Fitting a minibinder to a glycoside hydrolase domain

The surface this binder covers is a patch of largely hydrophobic strands, bordered by loops and a helix bearing charged side chains. It belongs to a glycoside hydrolase family 3 N-terminal domain-containing protein from a Rickettsiales endosymbiont of Peranema trichophorum.

Target sequence: MIMVGFQGTSTDDQDVKKLLDDIKNGYVSGVILYKYNIESEQQVMKLTQAFKAAAAEAKVPIFIGIDQ

Starting binder, 92 residues: HPSLKKIIAIVLEDFVETFLEALEKDKNIDELIEMFLDVVQAFAPALAKEHGDPELYEKFKEVFKKAADEGDKKALKELPKLIKKLIKKLKE

Here is the predicted structure of the unmutated complex.
């Protein structure tokens, strides 16, 4: 399994929208957050919630990691 | 940075929860091992540096090696316990 990186910080960002679609289609089951994806606690909570909701549509778990 | 510690804790708590659910449902163990090692290795250097706990960091490395070399489901069950201990330290 491959942990996928992405650009952006918000569900309004195009790369995030594309990632959410890939998760909903079951193409992605692991995501890594890099420093450039992180702005605040609330922002990360919103992102992870969106990723989990997309994974629920695909009926697969989504693993979310963070890279230092 | 305190906010970075809290963000790491949020992500680790979710990861541990997801990992335990996958392990319980007997998902592909080899895939779970590789993903778990990738994620935890990304956390381990920063956490060891920030908290100054080299013994905990070495325990992670030993369990990673055992899990990777043997692919044993028992070894994987040890990693979530170590991560929860690390999360507690982050919240202190």
């Amino acid at each position: 399994m491959i942990m996928v990186g992405f650009q952006g910080t918000s569900t309004d960002d195009q790369d995030v929208k594309k990632l959410l679609d890939d998760i909903k289609n079951g193409y992605v089951s692991g995501v890594i957050l890099y420093k450039y994806n992180i702005e605040s606690e609330q922002q990360v909570m919103k992102l992870t919630q969106a990723f989990k909701a997309a994974a629920a549509e695909a009926k697969v778990p989504i693993f979310i990691g963070i890279d230092q | 940075h305190p906010s970075l510690k809290k963000i790491i804790a949020i992500v680790l708590e979710d990861f541990v929860e997801t990992f335990l659910e996958a392990l319980e449902k007997d998902k592909n163990i080899d895939e779970l091992i590789e993903m778990f090692l990738d994620v935890v290795q990304a956390f381990a250097p920063a956490l060891a540096k920030e908290h100054g706990d080299p013994e905990l960091y070495e325990k992670f490395k030993e369990v990673f090696k055992k899990a990777a070399d043997e692919g044993d489901k028992k070894a994987l069950k040890e990693l979530p316990k170590l991560i929860k201990k690390l999360i507690k330290k982050l919240k202190e």

All structures and outcomes here come from computation, not experiment. Each variant is built on and compared with the template, the best design so far. Replacements are always in the binder, and the residues they contact are the target's.

Binder Lys6 rests against target Glu41, Phe15 against Phe63, and Phe43 against Gly65 and Ile66. Is p.Lys6Arg + p.Phe15Ile + p.Phe43Asn a gain, loss, or wash? A predicted wash, so the template stays. Arg6 forms a salt bridge with Glu41, Ile15 still meets Phe63, and Asn43 hydrogen-bonds to Gln68. The polar gains may offset lost aromatic packing.

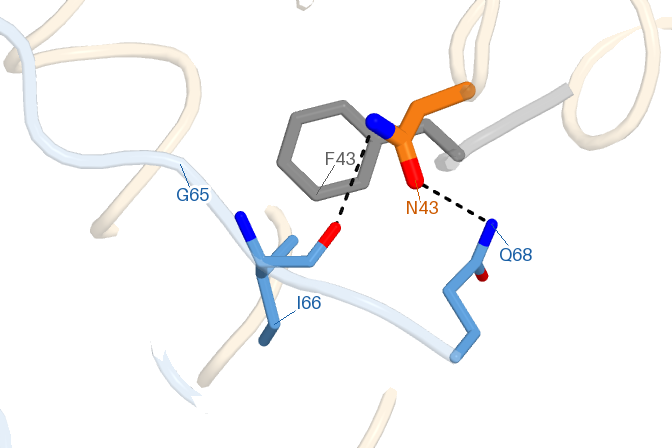
Binder p.Phe43Asn, with the old side chain gray, the new one orange, and target Gly65, Ile66 and Gln68 blue. Dashes in these pictures mark polar contacts in a single prediction; the description keeps to bonds found in a majority of the models.

Ile8 touches target Ile66, while Glu62 has no steady partner. What would you expect from p.Ile8Tyr + p.Glu62Lys? Expect stronger binding, probably: this becomes the template. Tyr8 keeps Ile66 and hydrogen-bonds to Gln68, making it a likelier contributor than Lys62, which remains unengaged.

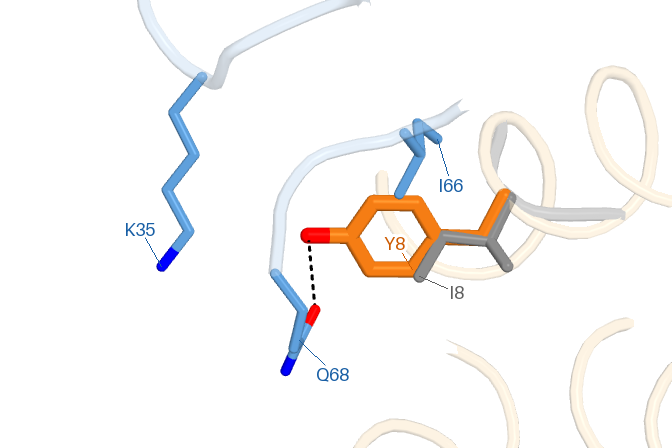
Binder p.Ile8Tyr beside target Lys35, Ile66 and Gln68.

Lys6 lies against target Glu41, and Leu47 against Gln68. What's the verdict on p.Lys6Glu + p.Leu47Phe? Unfavorable: much weaker predicted binding. The binder cannot be placed reliably. Repulsion between Glu6 and target Glu41 is plausible, though the bulkier Phe47 could also contribute.

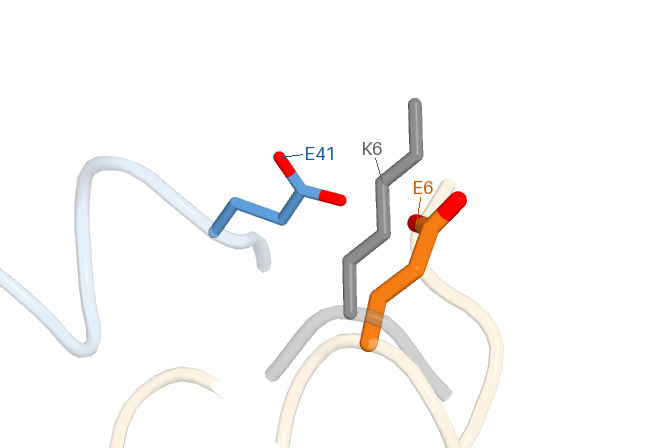
Binder p.Lys6Glu beside target Glu41.

Lys6 meets target Glu41, Tyr8 engages Ile66 and Gln68, and Phe43 grazes that same pair. Quick check on p.Lys6Ser + p.Tyr8Trp + p.Phe43Tyr: gain, loss, or wash? A computed loss. Ser6 hydrogen-bonds to Glu41 and Tyr43 to the Ile66 backbone, but Trp8 lacks the Gln68 bond. The new bonds may not repay the cost of burying polar groups.

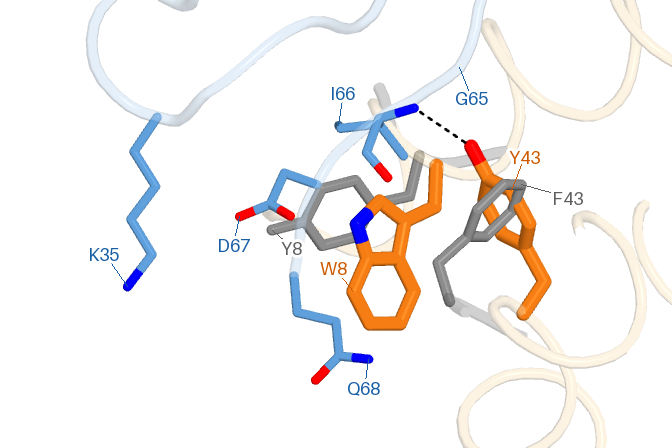
Binder p.Tyr8Trp + p.Phe43Tyr near target Gly65, Ile66 and Gln68.

Val11 covers target Ile64, Gly65 and Ile66, and Phe15 leans on Phe63. What should p.Val11Ile + p.Phe15Asn do? Expect much stronger binding, and a new template. Ile11 spans Val44 and Ile64, while Asn15 touches Phe63 and Ile64 and hydrogen-bonds to the latter's backbone. Fuller packing and an amide suited to a strand edge may both help.

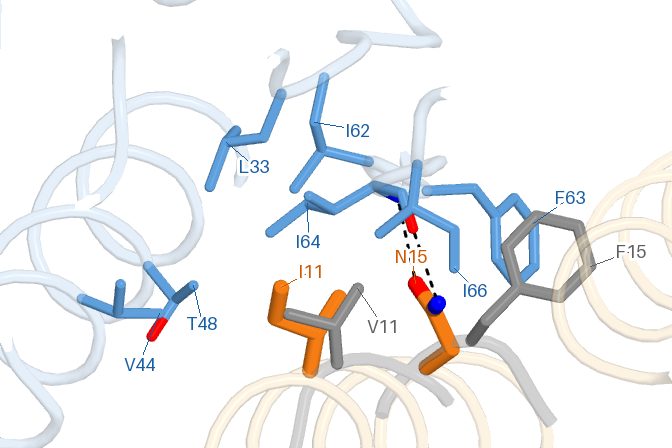
Binder p.Val11Ile + p.Phe15Asn among target Val44, Phe63, Ile64 and Ile66.

Ile10 contacts target Glu41 and Met45, while Asn15 holds Phe63 and Ile64. What's the verdict on p.Ile10Thr + p.Asn15Thr? Unfavorable: far weaker modelled binding. Thr15 keeps the backbone bond but loses the packing, and Thr10 has no steady contact. Threonine is probably too short at one or both sites.

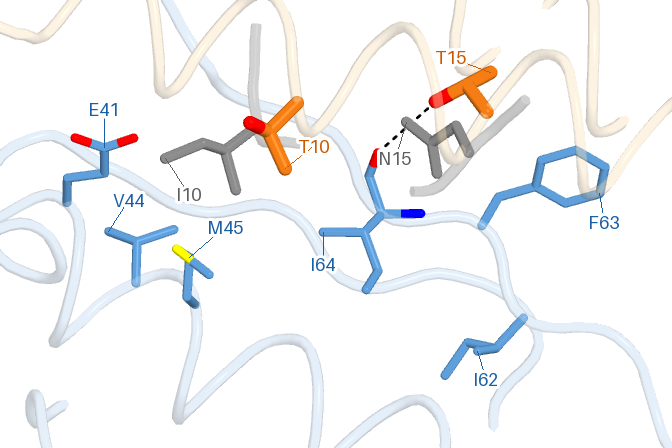
Binder p.Ile10Thr + p.Asn15Thr near target Glu41, Met45, Phe63 and Ile64.

Ile7 nestles among target Ile38, Ser40, Glu41 and Val44, loop residue Asn28 has no steady partner, and Leu32 meets Phe63. Is p.Ile7Val + p.Asn28Asp + p.Leu32Pro a gain, loss, or wash? A predicted gain, and all are carried forward. Val7 gives up only Ser40, Pro32 retains Phe63, and binder Glu31 now touches Met1 and hydrogen-bonds to Ser29. Aspartate and proline often suit helix starts, so they may settle the second helix.

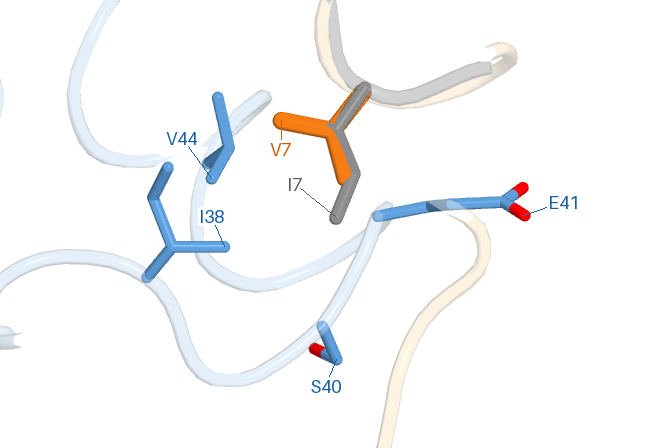
Binder p.Ile7Val among target Ile38, Ser40, Glu41 and Val44.

Tyr8 touches target Ile66, Glu21 forms a salt bridge with Lys52, and Phe36 rests on Phe63. What would you expect from p.Tyr8Ile + p.Glu21Tyr + p.Phe36Val? Expect much weaker binding. No trustworthy complex emerges, perhaps because a charge pair and aromatic contacts disappear together.

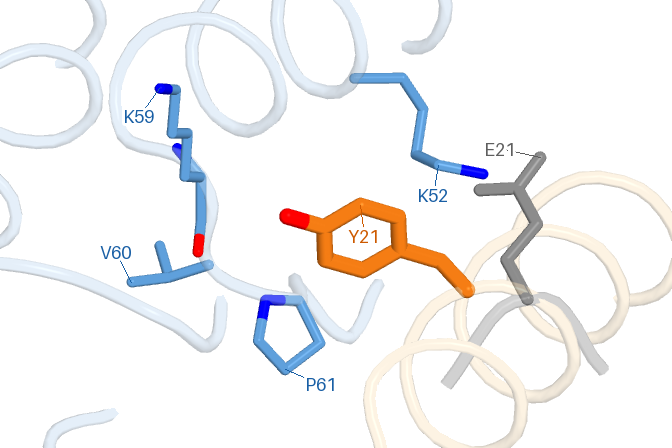
Binder p.Glu21Tyr near target Lys52, Lys59 and Pro61.

Leu4 skims target Lys35 and Ile38, Asp14 brushes Thr48, Lys52 and Ile64, and Lys27 has no lasting contact. What's the verdict on p.Leu4Trp + p.Asp14Ala + p.Lys27Glu? Indifferent: no real predicted change, and the template stands. Trp4 reaches Ile38 and the Ala14 backbone bonds to Lys52, but binder Glu21 loses its salt bridge, possibly cancelling the benefit.

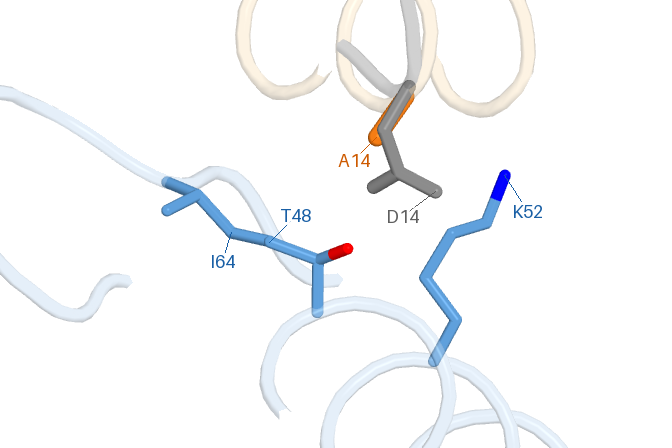
Binder p.Asp14Ala beside target Thr48, Lys52 and Ile64.

Thr18 hydrogen-bonds to target Lys52 and touches Pro61 and Phe63, while Phe43 meets Ile66. Is p.Thr18Val + p.Phe43Tyr a gain, loss, or wash? A large computed loss. Tyr43 bonds to the Ile64 backbone, while Val18 keeps its packing but has no hydroxyl for Lys52. Binder Glu21 also lets go of that lysine, which may leave its charge poorly compensated.

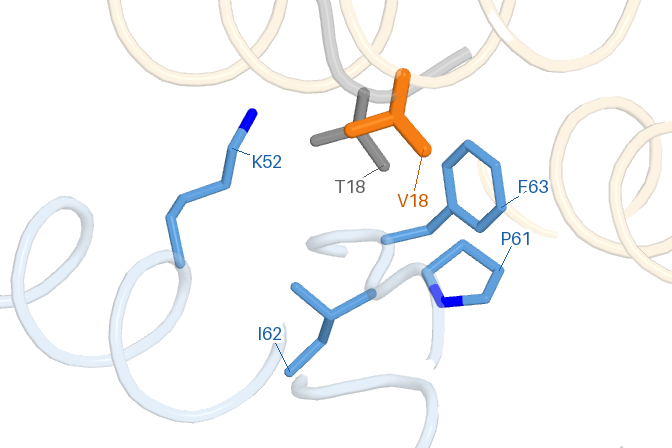
Binder p.Thr18Val near target Lys52, Pro61 and Phe63.

Glu17 only just reaches target Lys52, Glu34 grazes Met1, and Phe36 sits against Phe63. What should p.Glu17Asp + p.Glu34Arg + p.Phe36Ile do? Expect far weaker binding. Asp17 gains a salt bridge with Lys52, but neither Arg34 nor Ile36 holds a contact. Losing the ring beside Phe63 may outweigh the new charge pair.

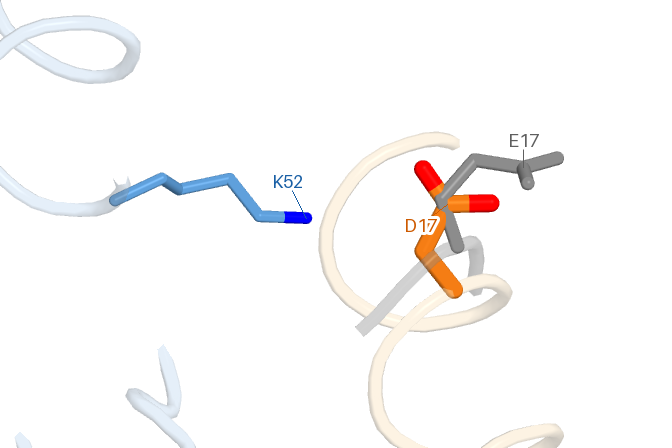
Binder p.Glu17Asp beside target Lys52.

On the second helix, Glu34 brushes target Met1 and Phe43 covers Ile66. What's the verdict on p.Glu34Gln + p.Phe43Tyr? Unfavorable: weaker predicted binding. Gln34 is unengaged and Tyr43 bonds to the Ile64 backbone, while binder Glu31 loses Met1 and Ser29 and Pro32 loses Phe63. Accommodating the hydroxyl may shift the helix.

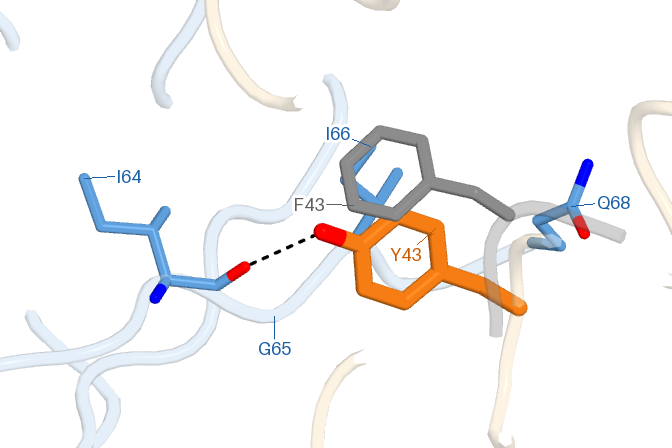
Binder p.Phe43Tyr beside target Ile64, Gly65, Ile66 and Gln68.

The rings of Phe36 and Phe43 meet target Phe63 and Ile66, respectively. Quick check on p.Phe36Arg + p.Phe43Tyr: gain, loss, or wash? A large predicted loss, with no dependable binding geometry. Charged arginine probably suits this hydrophobic patch poorly, though Tyr43 may share the blame.

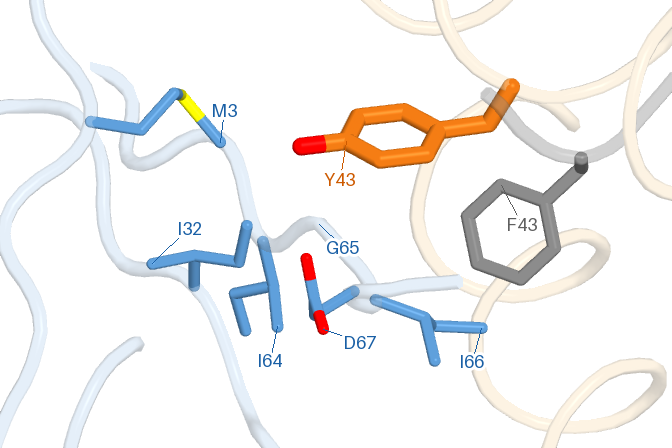
Binder p.Phe43Tyr near target Met3, Ile64 and Ile66.

Asn15 bonds to the target's Ile64 backbone and, like Phe36, touches Phe63. What would you expect from p.Asn15Ser + p.Phe36Leu? Expect much weaker binding. The binder's placement becomes uncertain. Serine may lack the necessary reach, and leucine cannot reproduce a flat aromatic face.

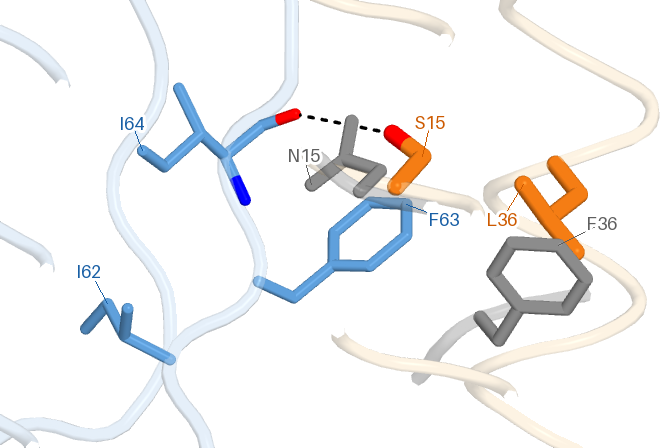
Binder p.Asn15Ser + p.Phe36Leu beside target Ile62, Phe63 and Ile64.

Pro2 contacts target Glu39 and Ser40, Lys6 meets Glu41, and Ala42 skims Ile66 and Gln68. What's the verdict on p.Pro2Ile + p.Lys6Leu + p.Ala42Gly? Indifferent: modelled binding is about the same, and none is kept. Ile2 retains Ser40, Leu6 retains Glu41, and the Gly42 backbone bonds to Gln68. These peripheral sites seem to allow some variety.

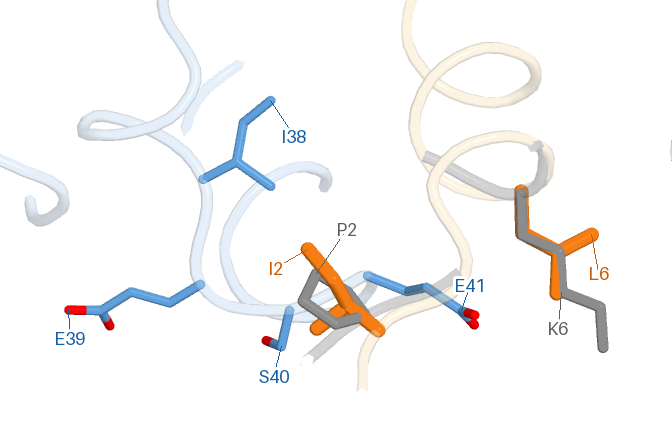
Binder p.Pro2Ile + p.Lys6Leu near target Glu39, Ser40 and Glu41.

Phe19 and Phe36 both press against target Phe63, while Glu21 pairs with Lys52. Is p.Phe19Ile + p.Glu21Asp + p.Phe36Asn a gain, loss, or wash? A large computed loss. There is no reliable complex to inspect, but stripping both rings from around Phe63 is a plausible cause.

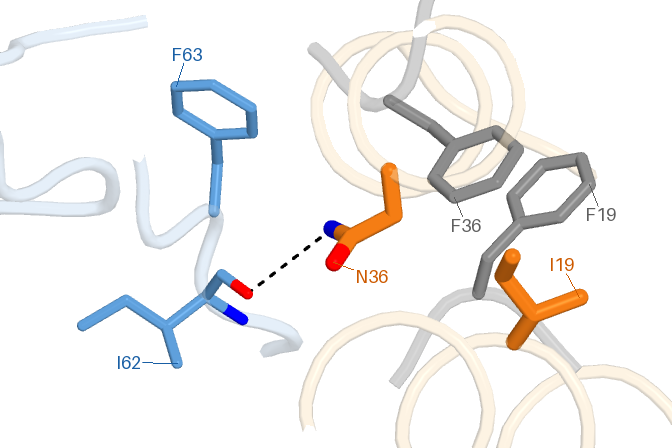
Binder p.Phe19Ile + p.Phe36Asn beside target Ile62 and Phe63.

Pro2 touches target Glu39 and Ser40, Asp14 grazes Thr48, Lys52 and Ile64, and Ala46 has no steady partner. What should p.Pro2Ile + p.Asp14Ala + p.Ala46Leu do? Expect stronger binding, probably: this becomes the template. Ile2 keeps Ser40, Ala14 brushes Lys52, and Leu46 remains unengaged. Binder Ile11 gains Ile66, Thr18 trades Lys52 for the Ile62 backbone, and Glu21 loses its salt bridge. Ile2 and Ala14 each appeared in neutral variants, so Leu46 or the combination may matter, but the contacts offer no clear explanation.

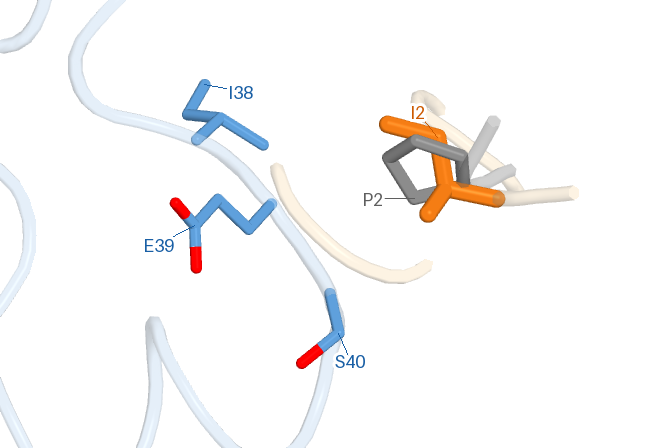
Binder p.Pro2Ile beside target Ile38, Glu39 and Ser40.

Leu4 meets target Ile38, Glu31 engages Met1 and Ser29, and Phe36 lies on Phe63. What's the verdict on p.Leu4Lys + p.Glu31Phe + p.Phe36Val? Unfavorable: far weaker predicted binding. Lys4 disengages, and Phe31 abandons both partners, only grazing Phe63. Val36 still reaches Phe63 but presumably covers less of it, so each replacement could contribute.

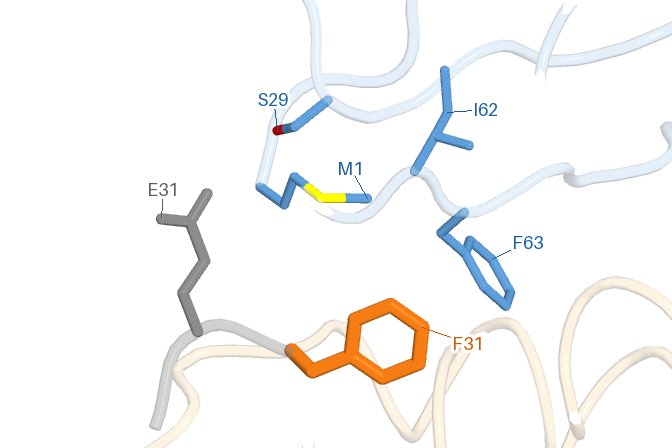
Binder p.Glu31Phe near target Met1, Ser29 and Phe63.

The best design carries p.Pro2Ile + p.Ile7Val + p.Ile8Tyr + p.Val11Ile + p.Asp14Ala + p.Phe15Asn + p.Asn28Asp + p.Leu32Pro + p.Ala46Leu + p.Glu62Lys. Its interface is confidently modelled, and it is predicted to bind far better than the start.

Final sequence: HISLKKVYAIILEANVETFLEALEKDKDIDEPIEMFLDVVQAFAPLLAKEHGDPELYEKFKKVFKKAADEGDKKALKELPKLIKKLIKKLKE

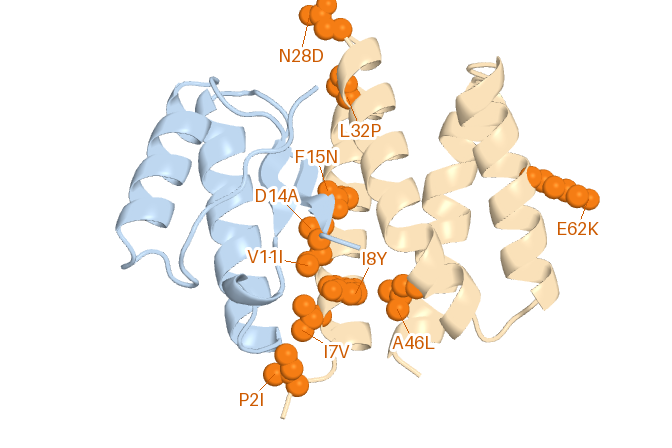
The final complex, with the target pale blue, the binder pale orange, and side chains that differ from the start as orange spheres.

The predictions favor a binder that surrounds target Phe63 with hydrophobic side chains, including Phe19, Pro32, Met35 and Phe36. Along the first helix, they favor aliphatic Val7, Ile10 and Ile11 over the target's Val44, Met45 and Ile64 region, with Tyr8 against Ile66. Polar groups appear useful where they have partners: Asn15 and Thr18 at the target's strand backbone, Glu17 at Lys52, and Glu31 at Ser29.

The warnings are inferences, since no replacement was tried alone. Every variant replacing binder Phe36 fares far worse, and every variant carrying Tyr43 loses ground, even when it adds a hydrogen bond. The predictions therefore favor keeping Phe36 and avoiding tyrosine at binder position 43, serine or threonine at 15, and a negative charge at 6, facing target Glu41.